The target was the Halobacterial output domain-containing protein from Halobacteria.

Target sequence, possibly a single domain of the protein: MTDPPDDEIVHRTLETDREQPVVQIAEVVAELEGKSHEQLTTTYEHLDHVLEYLFTTPPVPEAQVEITFSYEGYRITVEQDGSAQFVKT

Starting antibody Fv (heavy-chain residues prefixed H:, light-chain L:, target residues unprefixed; all chains numbered sequentially): VH: EVQLVESGGGVVQPGGSLRLSCAASGFTFDDYKMSWIRQAPGKGLEWVSGIIISIDAVYYRDSVKGRFTISRDNSRKTLYLQMNSLRAEDTAVYYCARSLTTSPVPNGFGYWGQGTTVTVSS VL: DIVMTQTPLSLPVTPGEPASISCRSNQDLLYKDGDNLLEWYLQKPGQSPRLLIYKASNRASGVPDRFSGSGAGTDFTLRISRVEAEDVGVYYCMQSVNFLPTFGQGTKVDIK

Backbone model:
Amino acid sequence: MTDPPDDEIVHRTLETDREQPVVQIAEVVAELEGKSHEQLTTTYEHLDHVLEYLFTTPPVPEAQVEITFSYEGYRITVEQDGSAQFVKT
Amino acid sequence: EVQLVESGGGVVQPGGSLRLSCAASGFTFDDYKMSWIRQAPGKGLEWVSGIIISIDAVYYRDSVKGRFTISRDNSRKTLYLQMNSLRAEDTAVYYCARSLTTSPVPNGFGYWGQGTTVTVSS
Amino acid sequence: DIVMTQTPLSLPVTPGEPASISCRSNQDLLYKDGDNLLEWYLQKPGQSPRLLIYKASNRASGVPDRFSGSGAGTDFTLRISRVEAEDVGVYYCMQSVNFLPTFGQGTKVDIK
């Protein structure tokens, strides 16, 4: 019986007008892991630039773009409106 | 010299699967964005999927989400496209393409392979 | 999707004469850094596409200077100042202002 429970997917909303979106992701992962975000990598220039681009180049509403990447033991999918899903790997 | 060589195309029935490969050489594989772009017979170009290799970030056009998976093997300098649940409208020549520069933002497709043909028919 | 519309779709040319291809988008292609994220490609018969122009007006490496791009916002033009026989093929514009690149439908350039 395969039953992937919905609680394996953590939903959060990132602030799309805030700089350094990797810091926001680190804050969420730290909360989920019971750690300080200072224990996680928060300087990741390439990912920051990609996410900043994602948030500043909105699509037409019918074609919501998403990008999926790995960070600190999580597979994360982020949409242009800031909606994010975190799945522990 | 930058080279991209696609392989893995073939003829399959609807609902079937294929895995495309793109062997890359002549550049630092990890530094670039790569994409699959397809062209149906007698039609124009359509972007399918992309990857930002340095951060393993992937994205897809809506019509292939959940059916296609882009991936890579850095040690073999090879890009892949796993295509599942294939449909007649997926029939096309599939090109592998590399970004013009290493910038994480879009800057066009500076290098293209010769393409591999996928035919989905009964 | 951002819709890219090319005109004309078929362009018979005489070698030595100029040619122009228009590309129009239904949305502004101006990125926040001031660049217009619009590319031009040529697909010669039996070949893969080749990048000609990026960011509306910059020639890619190895592209002859008879090719030039111009325009901004939603209206763009590719110009060939003196067409040569080797310029035959299908020309595509593409927007890259968002993660979902889209191409125009193509302009087939042929010798008369």
């Amino acid at each position: 019986m395969t039953d992937p429970p919905d609680d394996e997917i953590v939903h959060r909303t990132l602030e799309t007008d805030r700089e350094q979106p990797v810091v926001q992701i680190a804050e969420v992962v730290a909360e989920l892991e019971g750690k300080s975000h200072e224990q996680l990598t928060t300087t990741y220039e390439h990912l920051d630039h990609v996410l900043e681009y994602l948030f500043t180049t909105p699509p037409v509403p019918e074609a919501q773009v998403e990008i999926t990447f790995s960070y600190e033991g999580y597979r994360i999918t982020v949409e242009q409106d800031g909606s994010a899903q975190f799945v522990k790997t | 010299e930058v080279q991209l060589v696609e392989s893995g195309g073939g003829v399959v029935q609807p609902g079937g699967s294929l895995r495309l490969s793109c062997a890359a050489s002549g550049f630092t594989f990890d530094d670039y964005k790569m994409s699959w772009i397809r062209q149906a017979p007698g039609k124009g170009l359509e972007w399918v999927s992309g990857i930002i290799i340095s951060i393993d970030a992937v994205y897809y056009r809506d019509s292939v989400k959940g059916r296609f998976t882009i991936s890579r093997d850095n040690s073999r300098k090879t890009l892949y496209l796993q295509m599942n649940s294939l449909r007649a409208e997926d029939t096309a020549v599939y090109y592998c393409a590399r970004s013009l520069t290493t910038s994480p933002v879009p800057n066009g497709f500076g290098y293209w392979g010769q393409g591999t043909t996928v035919t989905v028919s009964s | 999707d951002i819709v890219m519309t090319q005109t004309p779709l078929s362009l018979p040319v005489t070698p030595g004469e100029p040619a122009s291809i228009s590309c129009r988008s239904n949305q502004d292609l101006l990125y926040k850094d001031g660049d217009n994220l619009l590319e031009w490609y040529l697909q010669k018969p039996g070949q893969s596409p080749r990048l000609l122009i990026y960011k509306a007006s910059n020639r890619a490496s190895g592209v002859p200077d008879r090719f030039s791009g111009s325009g901004a916002g939603t209206d763009f033009t590719l110009r060939i100042s003196r067409v040569e026989a080797e310029d035959v093929g299908v020309y595509y514009c593409m927007q890259s202002v968002n993660f979902l690149p889209t191409f125009g439908q193509g302009t087939k350039v042929d010798i008369k």

All structures and binding effects were computed rather than measured, with a model's interface score deciding each comparison.

Round 1 introduced H:D56N, which was predicted to impair binding. In CDR-H2, H:Asp56 had made both a backbone hydrogen bond and a salt bridge with Arg75, on a target strand. Neutral asparagine kept only the hydrogen bond, and neighbouring H:Ile55 lost its packing against His46 and Val50. A new salt bridge between L:Lys32 and Glu52 apparently could not compensate, so the starting design remained the incumbent, the best so far.

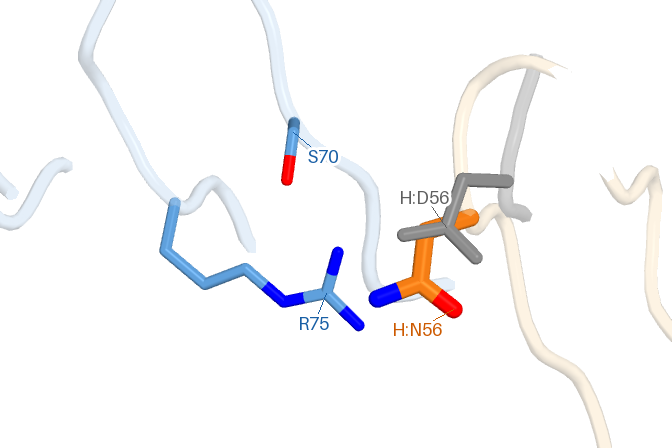
H:D56N near Ser70 and Arg75, with the old side chain in gray, the new one in orange and target residues in blue. The close-ups each come from a single predicted structure, whose polar contacts are dashed; a bond that most other predictions lack is treated as absent in the text.

In round 2, H:A57L underperformed the incumbent in silico. The small CDR-H2 alanine had rested against Ile67, and leucine reached Val50 and Phe69 as well. However, H:Ser54 lost its hydrogen bond to His46, and H:Ile55 came away from Val50. The bulkier side chain probably gained its contacts at the expense of the surrounding loop's fit.

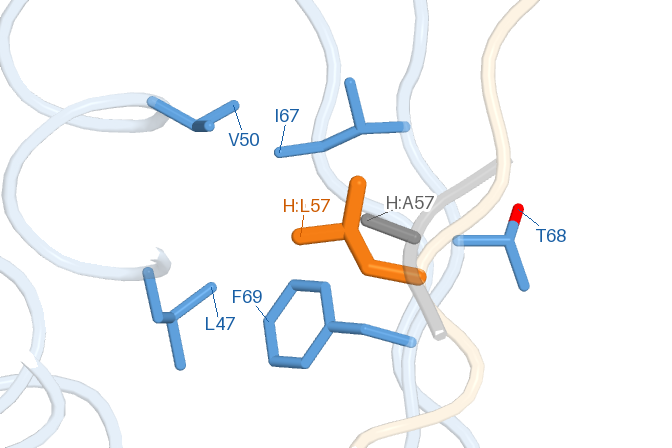
H:A57L with target residues Leu47, Val50, Ile67, Thr68 and Phe69.

Round 3 paired H:I52L with H:I55N, and the result was far inferior by the score. Both CDR-H2 isoleucines had touched Val50 on a target helix, with H:Ile55 also covering Tyr44, His46 and Leu47. The mutant could not be placed reliably on the target, leaving its contacts unknown. A polar amide plausibly suited this largely hydrophobic patch poorly, but neither mutation was tested alone.

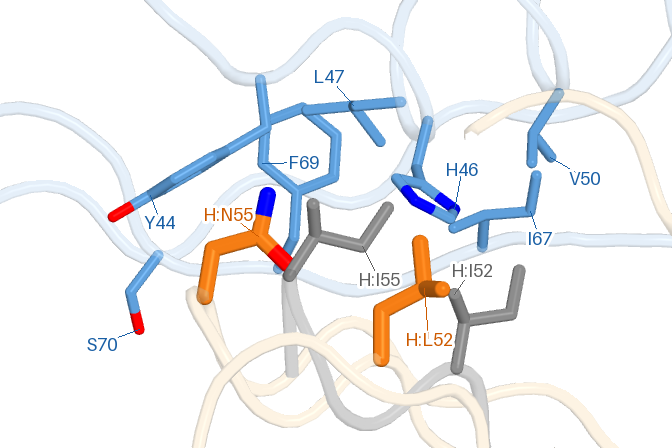
H:I52L and H:I55N amid target residues including Tyr44, His46, Leu47 and Val50.

H:A57L returned in round 4 alongside H:V58T, a combination predicted to impair binding. Leucine again added Val50 and Phe69 to its contacts, while the H:Ser54 hydrogen bond disappeared and H:Ile55 lost His46 and Val50. Threonine preserved the backbone-to-backbone hydrogen bond from H:Val58 to Thr68, and L:Lys32 gained a salt bridge to Glu52. The resemblance to round 2 suggested that leucine was still unsettling CDR-H2.

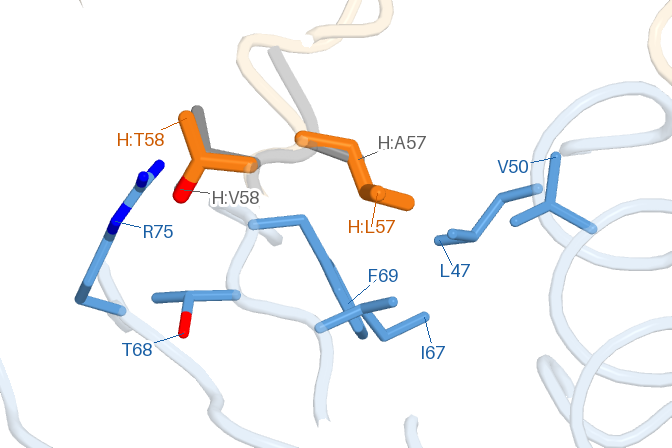
H:A57L and H:V58T with target residues including Val50, Ile67, Thr68 and Phe69.

Round 5 combined H:I52L with L:L100F and proved inferior by the score. Where H:Ile52 had packed against Val50, leucine only grazed Val50 and His46, and H:Ile55 lost its packing with Tyr44, His46 and Val50. In CDR-L3, phenylalanine met Val65 just as L:Leu100 had. Leucine branches one carbon farther from the backbone than isoleucine, which may have spoiled the fit of CDR-H2, although the light-chain mutation could also have contributed.

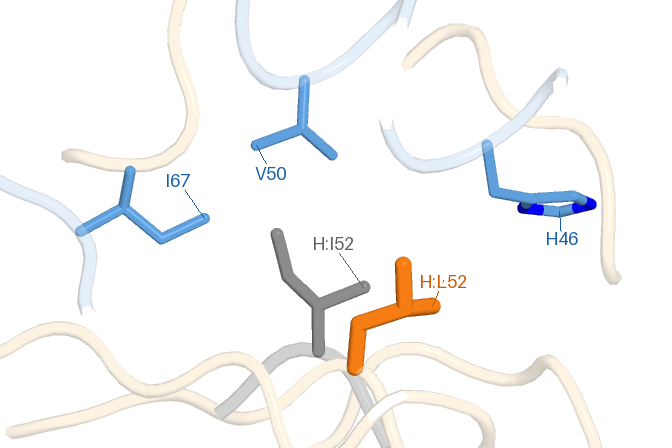
H:I52L beside the target's His46, Val50 and Ile67.

H:I55V, the sole mutation of round 6, underperformed in silico. Isoleucine had spanned Tyr44, His46, Leu47 and Val50, whereas valine retained only Tyr44. Both side chains are hydrophobic and beta-branched, but valine is one carbon smaller. This position therefore seemed to need reach as well as nonpolar character to cover the target helix.

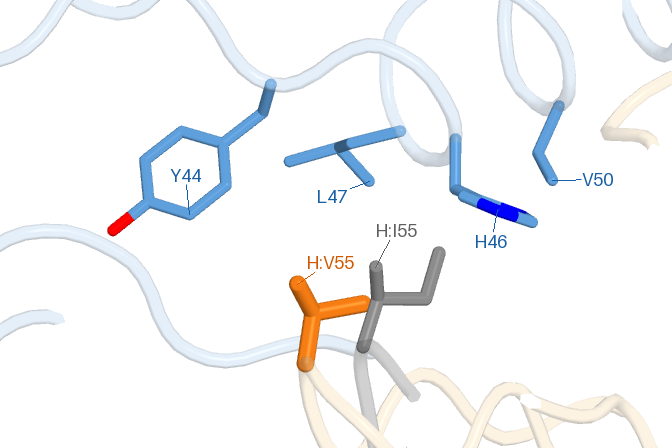
H:I55V with the target's Tyr44, His46, Leu47 and Val50.

In round 7, H:V58I and L:K32D together were predicted to impair binding. The main-chain hydrogen bond to Thr68 survived the heavy-chain mutation. In CDR-L1, L:Lys32 had lain against Thr56, which the shorter, oppositely charged aspartate hardly reached, and L:Leu100 also lost contact with Val65. The visible losses thus fell on the light chain, though the two mutations' effects were not separated.

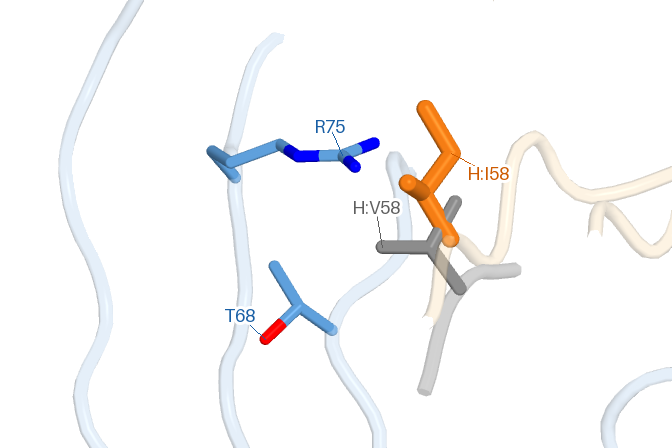
H:V58I near the target's Thr68 and Arg75.

Round 8 tested H:S54V, which was inferior to the incumbent by the score. The serine had hydrogen-bonded to His46, while valine, lacking a hydroxyl, packed against Tyr44 and His46 instead. Next door, H:Ile55 lost His46 and Val50. Replacing a small polar group with hydrophobic bulk appeared to cost both a directional bond and some of the neighbour's packing.

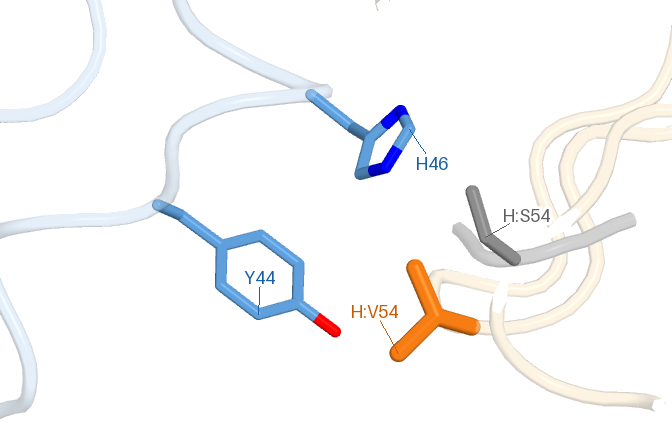
H:S54V next to the target's Tyr44 and His46.

Round 9 brought H:V58A and H:P106F, and the pair underperformed by a wide margin in silico. H:Val58 had bonded to the backbone of Thr68, and H:Pro106 in CDR-H3 had sat against Tyr53. No trustworthy arrangement of the mutant complex emerged. Exchanging a compact, rigid proline for a large aromatic residue may have reshaped CDR-H3, but there were no new contacts to check this against, nor to clear the alanine.

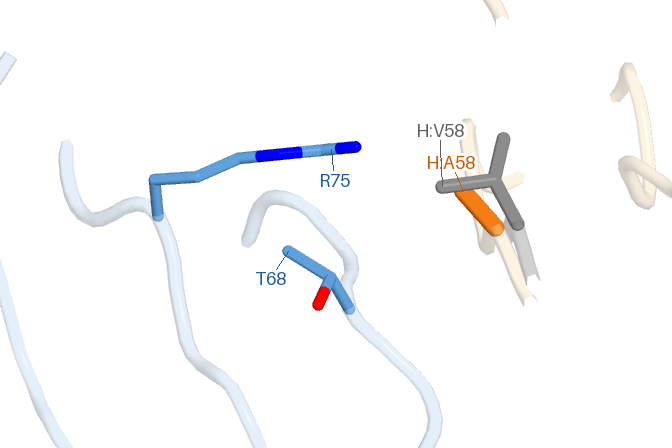
H:V58A with target residues Thr68 and Arg75.

In round 10, L:S96T was predicted to improve binding. Serine and threonine alike only brushed Tyr53 from this CDR-L3 position, so direct contact did not explain the result. Elsewhere, CDR-H3 gained packing of H:Pro104 against Val50 and H:Val105 against His49, while L:Phe99 lost Val65. The added methyl group may have acted indirectly, by adjusting how the loops sat together. This design became the incumbent.

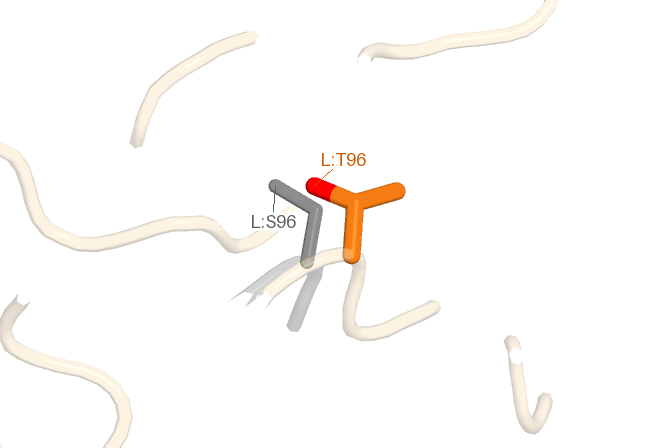
L:S96T, with no target residue near enough to be drawn.

Round 11 added H:A57V and H:V58W to the new incumbent, giving a design far inferior by the score. Valine packed against Ile67 and Phe69, which alanine had only skimmed in this background, and tryptophan kept the backbone bond and packing with Thr68. CDR-L3 even gained backbone hydrogen bonds to Tyr53 and recovered the L:Phe99 contact with Val65. Against that, H:Ser54 lost its bond to His46, H:Asp56 its salt bridge to Arg75, and H:Pro104 its contact with His49. As in rounds 2 and 4, extra bulk in CDR-H2 seemed to displace more valuable interactions.

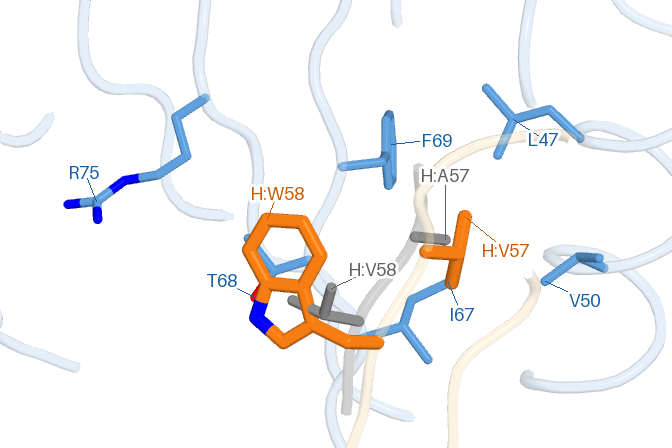
H:A57V and H:V58W among target residues including Ile67, Thr68, Phe69 and Arg75.

H:Y59K and L:Y31R, made together in round 12, were predicted to impair binding severely. H:Tyr59 in CDR-H2 had leaned on Ile67, and L:Tyr31 in CDR-L1 on Tyr53. The mutant's position on the target was too uncertain to assign contacts. Flexible, positively charged side chains were probably poor substitutes for broad aromatic rings, though either mutation could have caused most of the decline.

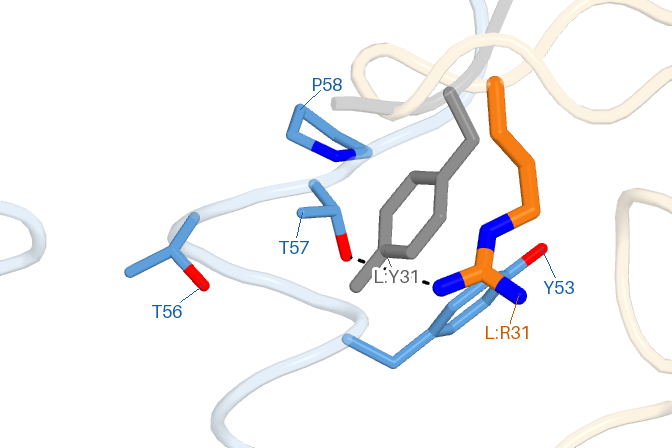
L:Y31R near the target's Tyr53, Thr56, Thr57 and Pro58.

Round 13 altered CDR-L3 with L:V97L and L:L100N, and this design outperformed the incumbent in silico. L:Leu97 kept valine's backbone hydrogen bond to Tyr53 and additionally reached Pro58 in a target loop. L:Asn100 lay against Val65, as leucine had. New nonpolar packing on the proline ring, with nothing lost elsewhere, offered a plausible explanation, but the credit belonged to the pair. Both mutations were carried forward with L:S96T.

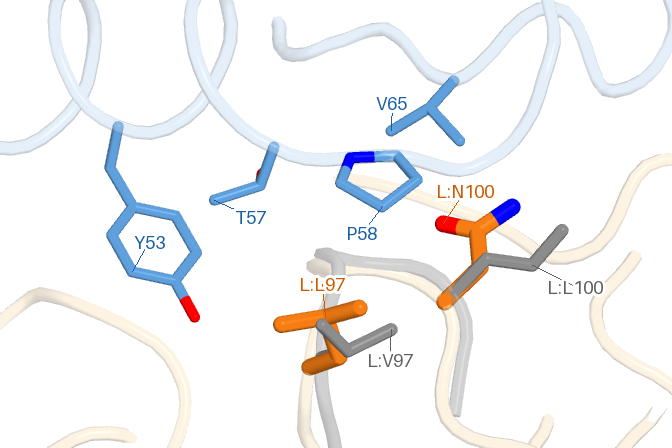
L:V97L and L:L100N with the target's Tyr53, Thr57, Pro58 and Val65.

In round 14, H:P106T was far inferior by the score. Threonine still packed against Tyr53. H:Pro104 lost His49, while H:Val105 gained Val50 and L:Asn98 formed a backbone hydrogen bond to Tyr53. These exchanges did not account for so large a decline. Proline restricts the backbone, and its role may have been to hold CDR-H3 in shape, a reading also consistent with round 9. The incumbent stood.

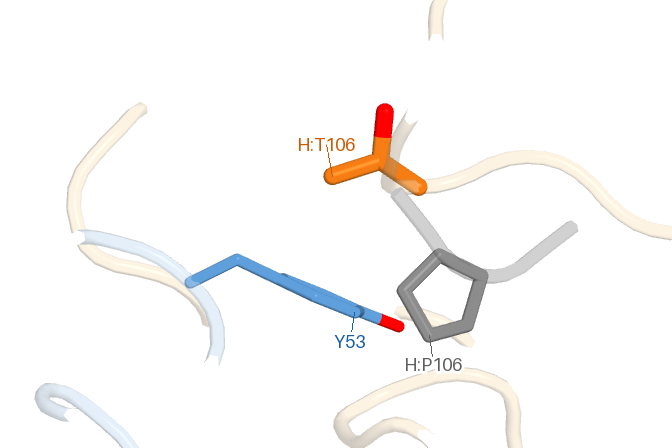
H:P106T beside the target's Tyr53.

Round 15 combined H:K33L with L:N98S, which together were predicted to improve binding. Neither lysine nor leucine at the CDR-H1 position touched the target consistently. In CDR-L3, asparagine had made glancing contact with Tyr53 and Val65, and serine did so with Tyr53 alone. Packing against Val50 passed from H:Pro104 to H:Val105. The contacts revealed neither a clear cause nor which mutation mattered, and both were retained.

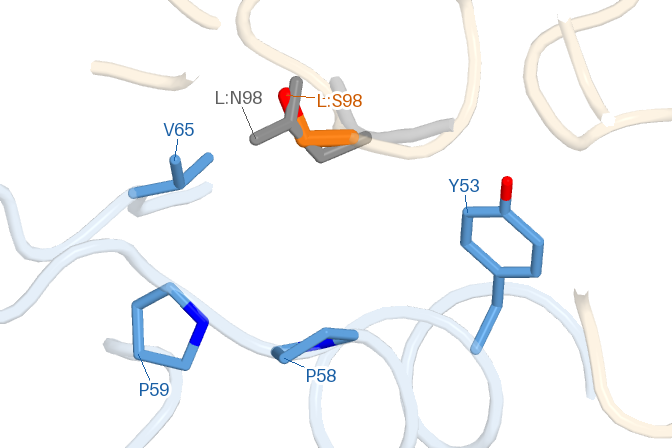
L:N98S near the target's Tyr53, Pro58, Pro59 and Val65.

The best design overall carried H:K33L, L:S96T, L:V97L, L:N98S and L:L100N. It was far superior to the start by the score, and its interface was predicted with confidence.

Final sequence: VH: EVQLVESGGGVVQPGGSLRLSCAASGFTFDDYLMSWIRQAPGKGLEWVSGIIISIDAVYYRDSVKGRFTISRDNSRKTLYLQMNSLRAEDTAVYYCARSLTTSPVPNGFGYWGQGTTVTVSS VL: DIVMTQTPLSLPVTPGEPASISCRSNQDLLYKDGDNLLEWYLQKPGQSPRLLIYKASNRASGVPDRFSGSGAGTDFTLRISRVEAEDVGVYYCMQTLSFNPTFGQGTKVDIK

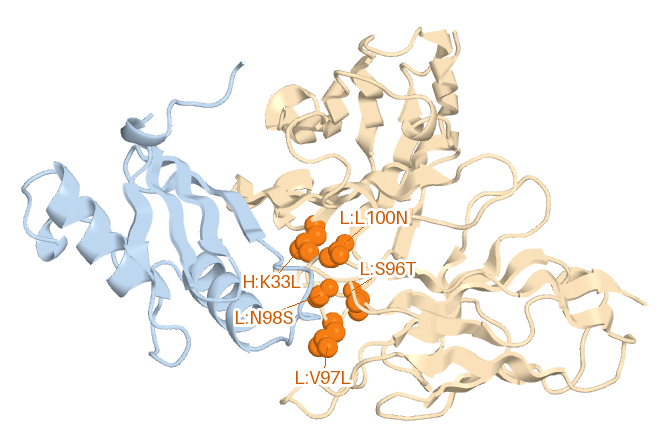
The whole final complex, with the target in pale blue, the binder in pale orange and side chains that differ from the start as orange spheres.

The predictions favored a binder that covered the helical surface around Val50 and Tyr53 together with the strand around Ile67. In CDR-H2, that meant isoleucines at H:52 and H:55 for hydrophobic shape and reach, a small hydrogen-bonding serine at H:54 for His46, and a negative charge at H:56 for Arg75. It also meant a small residue at H:57, beside the backbone bond from H:Val58 to Thr68. Proline was preferred at H:106 against Tyr53, as were the tyrosines at H:59 and L:31, although those were only replaced together. L:Phe99, bridging helix and strand, H:Pro104 and H:Val105 on the helix, and the salt bridge from framework H:Lys65 to Glu66 also supported the modelled interface but were never varied.

The predicted gains all involved CDR-L3, with threonine at L:96 and, as parts of pairs, a leucine at L:97 reaching Pro58 and small polar residues at L:98 and L:100. The changes to avoid, by these predictions, were crowding CDR-H2, shortening H:Ile55, neutralizing H:Asp56 and replacing H:Pro106. New packing did not pay when it came at the cost of the polar contacts with His46 or Arg75.